Biochemist: The binder covers a largely hydrophobic surface of helices and an exposed strand edge on an HK97 gp10 family phage protein from Cyanobium gracile.

Target: MRITSFNSDDLIRRLPKILTDYGKVLDARLKEEIRSVQYPWPGVTVRRNGETVGSPRDIVDTGAFLRSQRRRRINITTIRFEWGGSGGVTYAGYIFQGIPGKSYPPRDWITPALKAEPIAPFFAREWARLAAAGL

Starting minibinder: MSEETEEERELRELAEEFNREFEKLVAKEKLVRYGVYRAEDGEPGVGLEINLTELAAALLDLIEEEKEKEREMRRRFRRR

The two are predicted to dock like this:
Amino acid sequence: MRITSFNSDDLIRRLPKILTDYGKVLDARLKEEIRSVQYPWPGVTVRRNGETVGSPRDIVDTGAFLRSQRRRRINITTIRFEWGGSGGVTYAGYIFQGIPGKSYPPRDWITPALKAEPIAPFFAREWARLAAAGL
Amino acid sequence: MSEETEEERELRELAEEFNREFEKLVAKEKLVRYGVYRAEDGEPGVGLEINLTELAAALLDLIEEEKEKEREMRRRFRRR
């Protein structure tokens, strides 16, 4: 009996599919984190040009920001998520890192999504599932 | 009932060892990078990249090591 019951060539061949499946799960979780992130604003609204205006308002249109999320495959081993960079959602970087010199703290939606859907356990579970299915 | 043949037990134990090494490789590799980036049009976006290229290479090395162990065992078994 040979150790290759995993069919090692199939193991490598399946890696891109597992990456695709993880991307789908993470895509949904990233959107969930964007919707659920509640940061206390200091009572002012900052426009995308950096101008501060009056009473507390959420300058982040979560609909437009959420719709700016893109997932694309770079190659067989790499996926990329992007927010902003086109379509008038020029403030994604400011949301993520905060605005230096202003009272707007960072609003990180990525770290909690990765914590909620950690890569290593996901790949281990998918690996076990494929092995059970006769990989 | 956990009745299994000796051969089945050996295969399960090897598969479990392989999965442990796989998990170490996944944990060891810096697969995820994210943060603010400057797009070609100059506007700052946010990006998250998951890149398995180095993991795939490390996994191929591990698989080749297992194949070499299997070839070595078969040579020794046949001669003995």

Structural biologist: The structures and every change in binding are computed, not measured. Each step edits the binder, starting from the current lead.

Biochemist: First come glutamate 7 to aspartate and phenylalanine 18 to leucine, in helix 1. Glu7 has no steady partner; Phe18 meets target Phe6 and Leu11. What happens to binding?

Structural biologist: It is predicted to stay about level, so neither is kept. Asp7 pairs with target Arg2 and Leu18 turns to target Trp127, perhaps offsetting the losses.

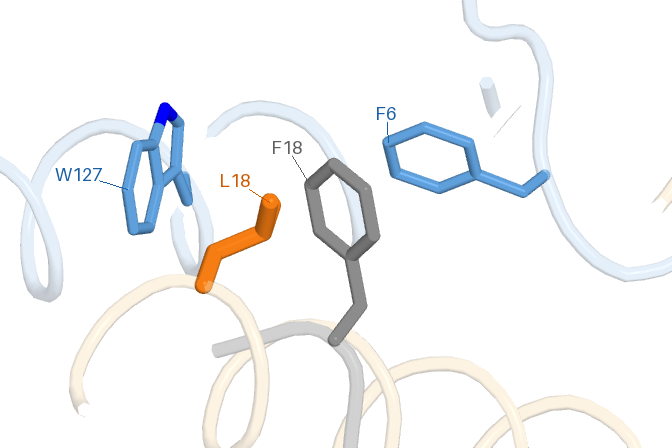
Phenylalanine 18 to leucine near target Phe6 and Trp127, old binder overlaid on the new pose, with the old side chain gray, the new orange and target residues blue. The close-ups each come from a single predicted structure, whose polar contacts are dashed; some don't hold up in repeat predictions, and the text doesn't count them.

Biochemist: Assume phenylalanine 18 to methionine with isoleucine 50 to valine. Ile50, in strand 2, touches target Leu19, Tyr22, Ile79 and Ile119. Does predicted binding drop?

Structural biologist: No, it holds, and the lead stands. The binder shifts, Met18 finds target Trp127, and Val50 retains only target Ile79. The preserved backbone hydrogen bonding there may cushion the change.

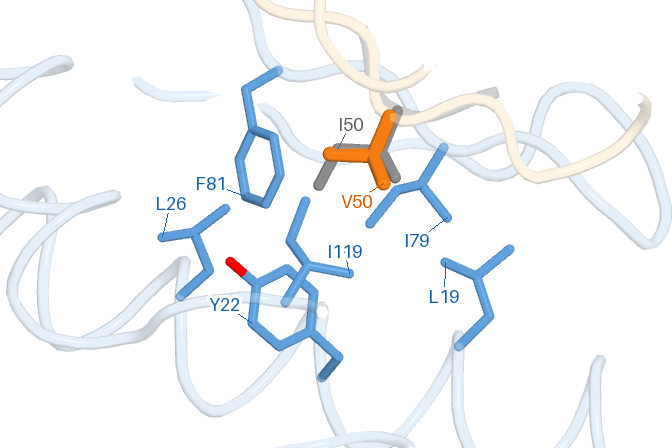
Isoleucine 50 to valine among target Leu19, Tyr22, Ile79 and Ile119.

Biochemist: In helix 2, Glu66 has no steady contact and Lys67 forms a salt bridge with target Asp9. True or false: glutamate 66 to alanine with lysine 67 to glutamine strengthens binding.

Structural biologist: True, as predicted binding improves, and this becomes the current lead. Both new residues lie against target Phe6, and Gln67 hydrogen-bonds to its backbone. Uncharged side chains probably suit that aromatic neighbor, though their shares are unknown.

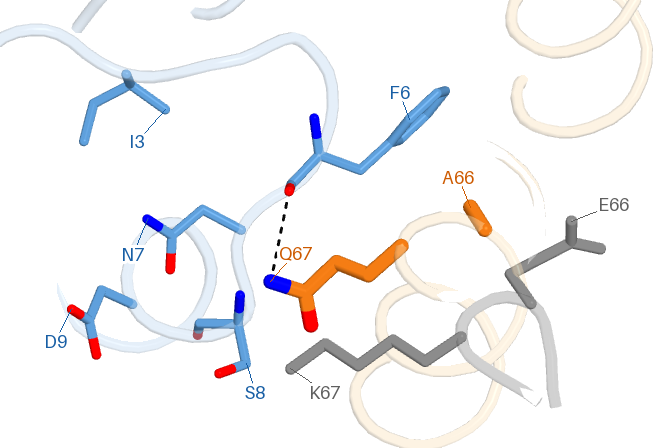
Lysine 67 to glutamine and glutamate 66 to alanine near target Phe6 and Asp9.

Biochemist: Leu59, in helix 2, touches target Leu11 and Leu15. What does leucine 59 to phenylalanine do?

Structural biologist: Predicted binding weakens, so leucine stays. The ring trades target Leu15 for Trp127, and may fit between the helices less well than a branched chain.

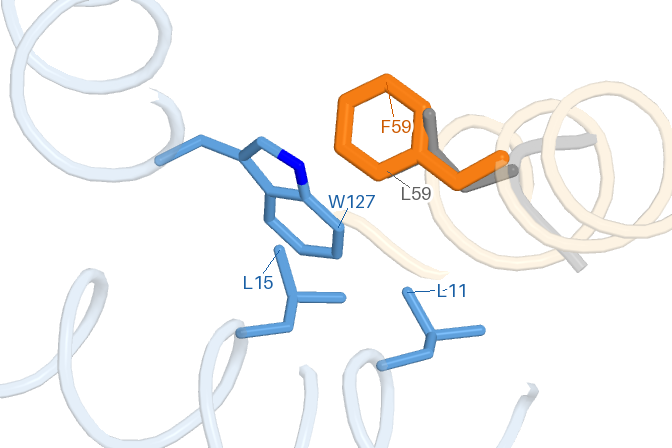
Leucine 59 to phenylalanine beside target Leu11, Leu15 and Trp127.

Biochemist: Assume alanine 27 to glycine, where helix 1 grazes target Ala120. Is a drop predicted?

Structural biologist: No, it is about level, and alanine stays. Glycine grazes the same residue, so the methyl group apparently adds little.

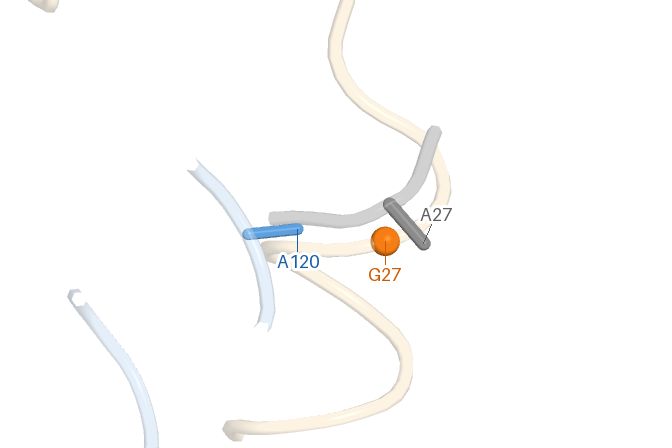
Alanine 27 to glycine opposite target Ala120.

Biochemist: Ala56 brushes target Leu11, Leu15 and Thr77. True or false: alanine 56 to valine with leucine 59 to methionine strengthens binding.

Structural biologist: False; modelled binding weakens and both are discarded. Val56 gains nothing, while Met59 loses target Leu15, as phenylalanine did. That contact may matter, although valine's poor helix propensity could contribute.

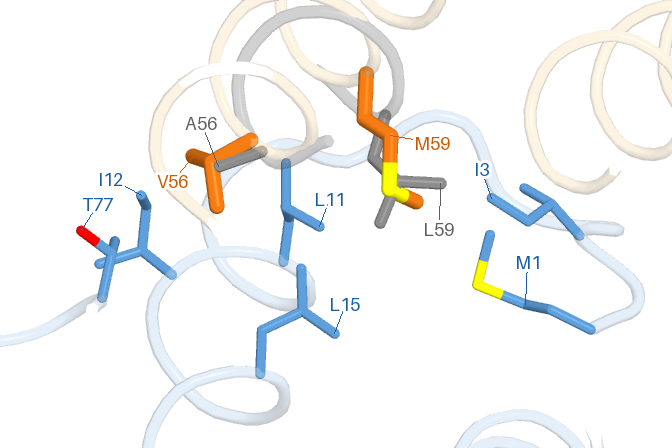
Leucine 59 to methionine and alanine 56 to valine near target Leu11, Leu15 and Thr77.

Biochemist: What about valine 26 to isoleucine with isoleucine 50 to arginine? Val26, in helix 1, meets target Ala120; Ile50 now meets target Leu19, Tyr22 and Ile79.

Structural biologist: Predicted binding falls, so the lead stands. Ile26 moves to target Phe123 and Ala124. Arg50 swaps target Leu19 and Tyr22 for Ile119. Valine also lost those contacts yet was tolerated, so charge in a hydrophobic pocket is the likelier problem, unless Ile26 is responsible.

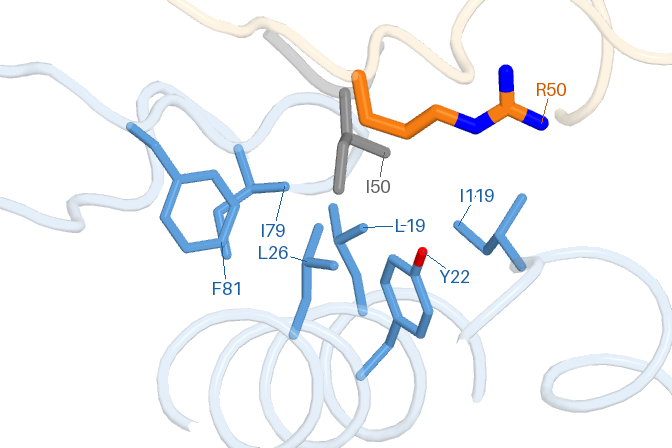
Isoleucine 50 to arginine among target Leu19, Tyr22, Ile79 and Ile119.

Biochemist: Assume glutamate 43 to leucine and leucine 52 to valine. Glu43, in strand 2, touches target Thr90 and hydrogen-bonds to Tyr94; loop residue Leu52 contacts target Leu15, Leu19, Thr77 and Phe123. Does predicted binding drop?

Structural biologist: Yes, and neither is kept. Leu43 reaches target Arg48 but loses the hydrogen bond. Val52 keeps its partners, though it may fill their pocket less fully.

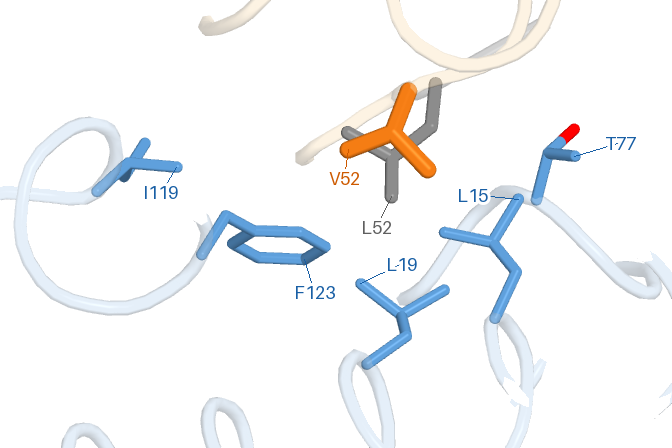
Leucine 52 to valine among target Leu15, Leu19, Thr77 and Phe123.

Biochemist: Asn51, in strand 2, hydrogen-bonds to target Thr78. True or false: asparagine 51 to aspartate strengthens binding.

Structural biologist: True, predicted binding rises, giving a new current lead. Asp51 keeps the same contacts, so they don't explain the gain. A carboxylate may simply accept that hydrogen bond better.

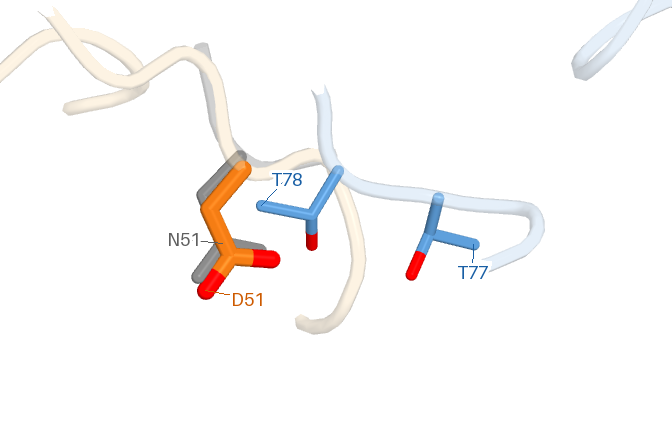
Asparagine 51 to aspartate beside target Thr77 and Thr78.

Biochemist: Tyr34, in strand 1, touches target Phe96, Ile110 and Leu114 and hydrogen-bonds to Thr111. What follows from tyrosine 34 to alanine?

Structural biologist: Predicted binding hardly changes, and tyrosine stays. Ala34 retains only target Ile110, so a well-connected residue can apparently be dispensable.

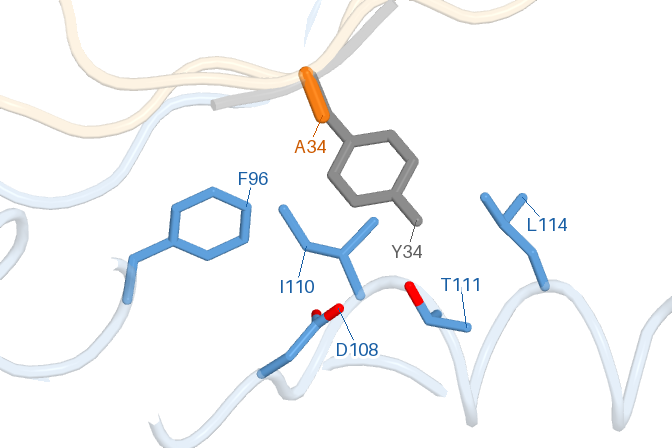
Tyrosine 34 to alanine near target Phe96, Ile110, Thr111 and Leu114.

Biochemist: Assume leucine 11 to lysine and phenylalanine 22 to tyrosine, in helix 1. Leu11 touches target Ile3; Phe22 meets target Phe123, Ala124 and Trp127. Is a drop predicted?

Structural biologist: Yes, so both are discarded. Lys11 has no steady partner, and Tyr22 contacts only target Ala120. Added polarity probably disrupts this hydrophobic face.

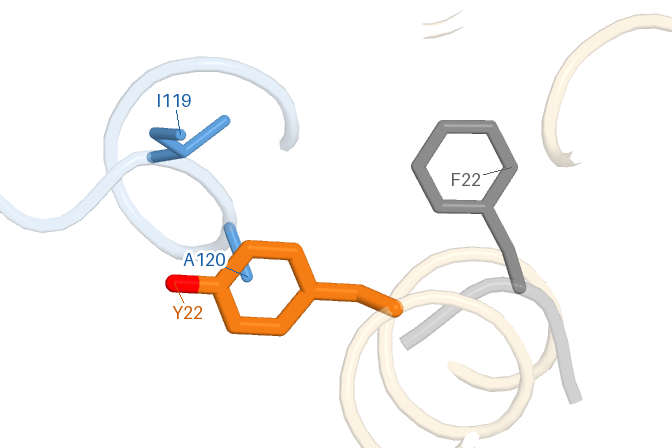
Phenylalanine 22 to tyrosine near target Ile119 and Ala120, old binder overlaid on the new pose.

Biochemist: Neither Ala39 in strand 1 nor Met73 in helix 2 has a steady contact. True or false: alanine 39 to aspartate with methionine 73 to isoleucine strengthens binding.

Structural biologist: True in the model, and this becomes the current lead. Asp39 hydrogen-bonds to target Ser86, including its backbone, plausibly anchoring that loop. Ile73 still lacks a partner, but an indirect effect remains possible.

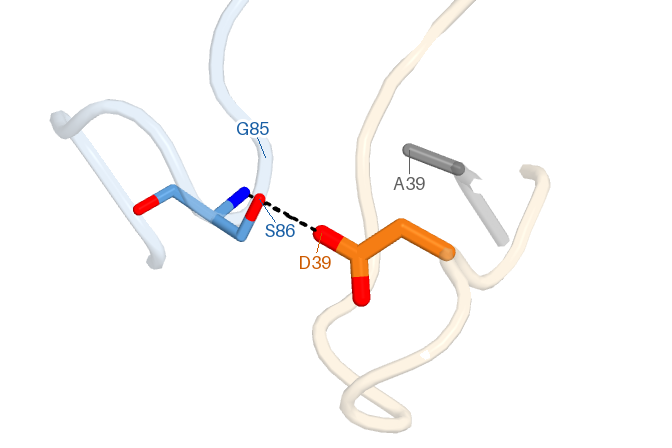
Alanine 39 to aspartate beside target Gly85 and Ser86.

Biochemist: What comes of glutamate 43 to arginine with proline 44 to isoleucine? Glu43 touches target Thr90, and Pro44 target Tyr94.

Structural biologist: Predicted binding is essentially unchanged, so the lead stands. Arg43 moves to target Gly85 and Ile44 makes only glancing contacts. This end of strand 2 seems permissive.

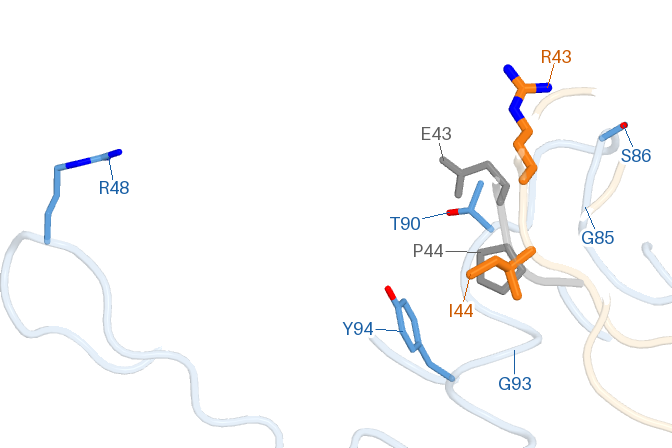
Proline 44 to isoleucine and glutamate 43 to arginine near target Gly85, Thr90 and Tyr94.

Biochemist: Assume phenylalanine 18 to methionine with glutamate 70 to valine. Phe18 now meets target Phe6, Leu11 and Trp127; Glu70, in helix 2, meets target Phe6. Does predicted binding drop?

Structural biologist: Yes, sharply, and neither is kept. Met18 only skims target Phe6, and Val70 target Ile3. Met18 was tolerated earlier, so the cause may be Val70, the combination, or this lead's greater reliance on Phe6.

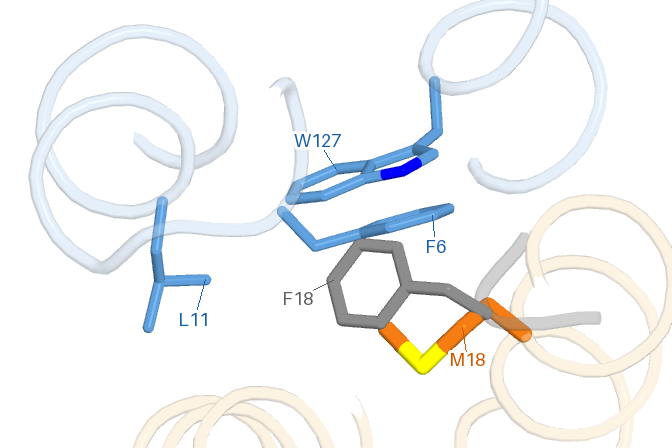
Phenylalanine 18 to methionine near target Phe6, Leu11 and Trp127.

Biochemist: Val26 now touches target Ala120 and Phe123; Gln67 hydrogen-bonds to target Ser8 and the Phe6 backbone. True or false: valine 26 to tyrosine with glutamine 67 to valine strengthens binding.

Structural biologist: False; predicted binding is far weaker, so the lead stands. Val67 still touches target Phe6 but cannot make those hydrogen bonds. Tyr26 trades target Ala120 for Ala124, as isoleucine did, suggesting crowding.

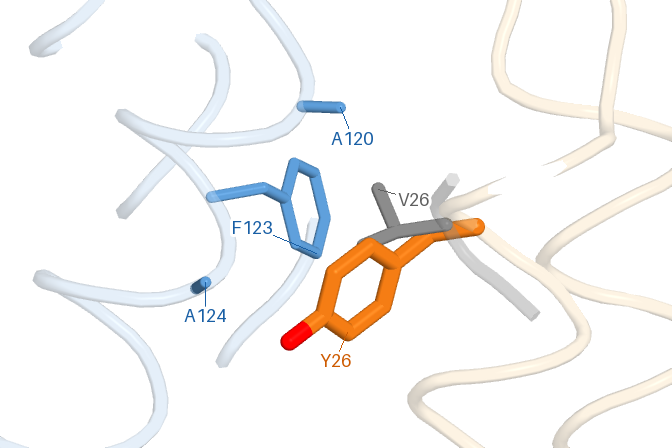
Valine 26 to tyrosine beside target Ala120, Phe123 and Ala124.

Biochemist: What about glutamate 43 to aspartate with threonine 53 to glutamate? Glu43 meets target Thr90; Thr53, starting helix 2, hydrogen-bonds to target Thr77.

Structural biologist: Predicted binding stays about level, and neither is kept. Asp43 still reaches target Thr90, while Glu53 loses the hydrogen bond, which apparently matters little.

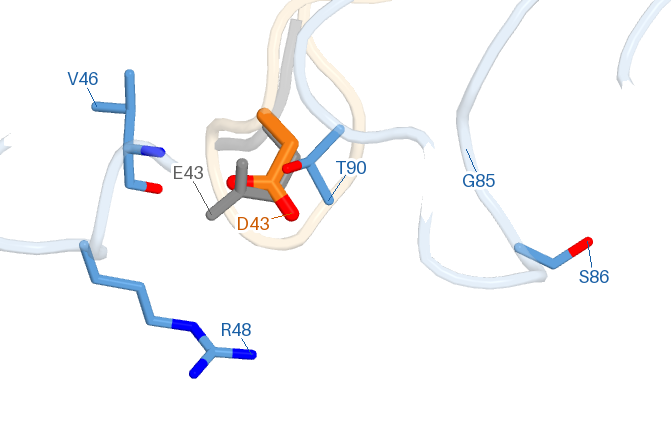
Glutamate 43 to aspartate near target Arg48 and Thr90.

Biochemist: Assume glutamate 49 to lysine and arginine 74 to glutamate. Glu49, in strand 2, touches target Thr78 and forms a salt bridge with Arg80; Arg74, in helix 2, brushes target Thr4. Is a drop predicted?

Structural biologist: Yes, a large one, and both are discarded. Lys49 keeps target Thr78 but loses the bridge, and Glu74 has no steady partner. A positive charge beside target Arg80 is the likely cause, though it isn't isolated.

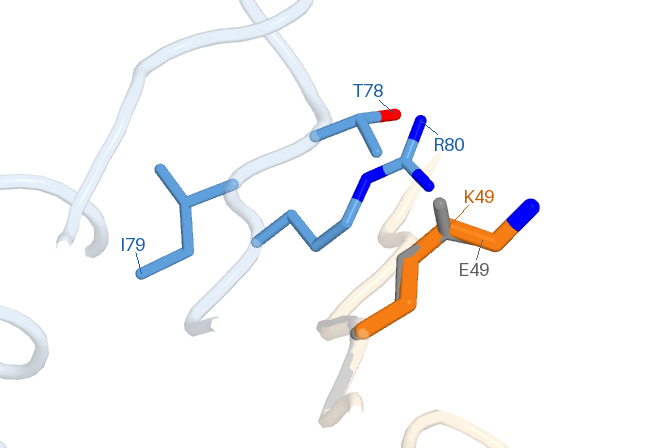
Glutamate 49 to lysine beside target Thr78 and Arg80.

Biochemist: Which design is best overall?

Structural biologist: The one carrying Asp39, Asp51, Ala66, Gln67 and Ile73. It is predicted to bind far better than the start, with a confidently modelled interface.

Final design: MSEETEEERELRELAEEFNREFEKLVAKEKLVRYGVYRDEDGEPGVGLEIDLTELAAALLDLIEEAQEKEREIRRRFRRR

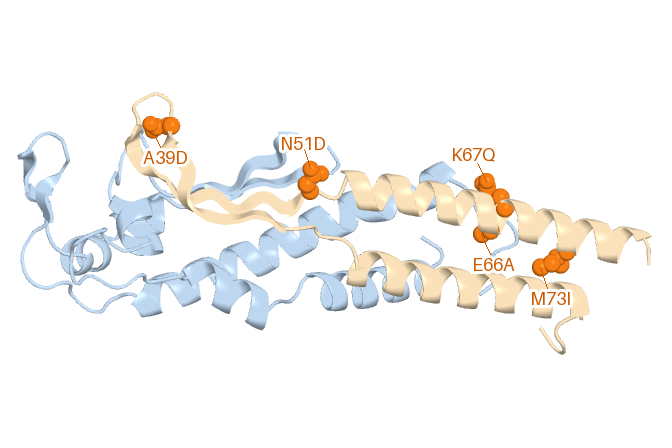
The final complex, target pale blue and binder pale orange, with side chains that differ from the start as orange spheres.

Biochemist: So what does this target want?

Structural biologist: The predictions favor a strand pairing with target Ile79, Phe81 and Trp83, with hydrophobic binder residues at 46, 48, 50 and 52, although 46 and 48 were never varied. They favor acidic residues at 49, 51 and 39, facing target Arg80, Thr78 and Ser86. On the binder's helices, they favor Phe22, a compact Val26 and Leu59, with Phe18, Ala66, Gln67 and Glu70 around target Phe6. Binder positions 27, 34, 43, 44 and 53 look more forgiving. They disfavor positive charge at 49 or 50, added polarity at 11 and 22, bulk at 26, phenylalanine at 59 and loss of hydrogen bonding at 67, though most of those lessons come from paired edits.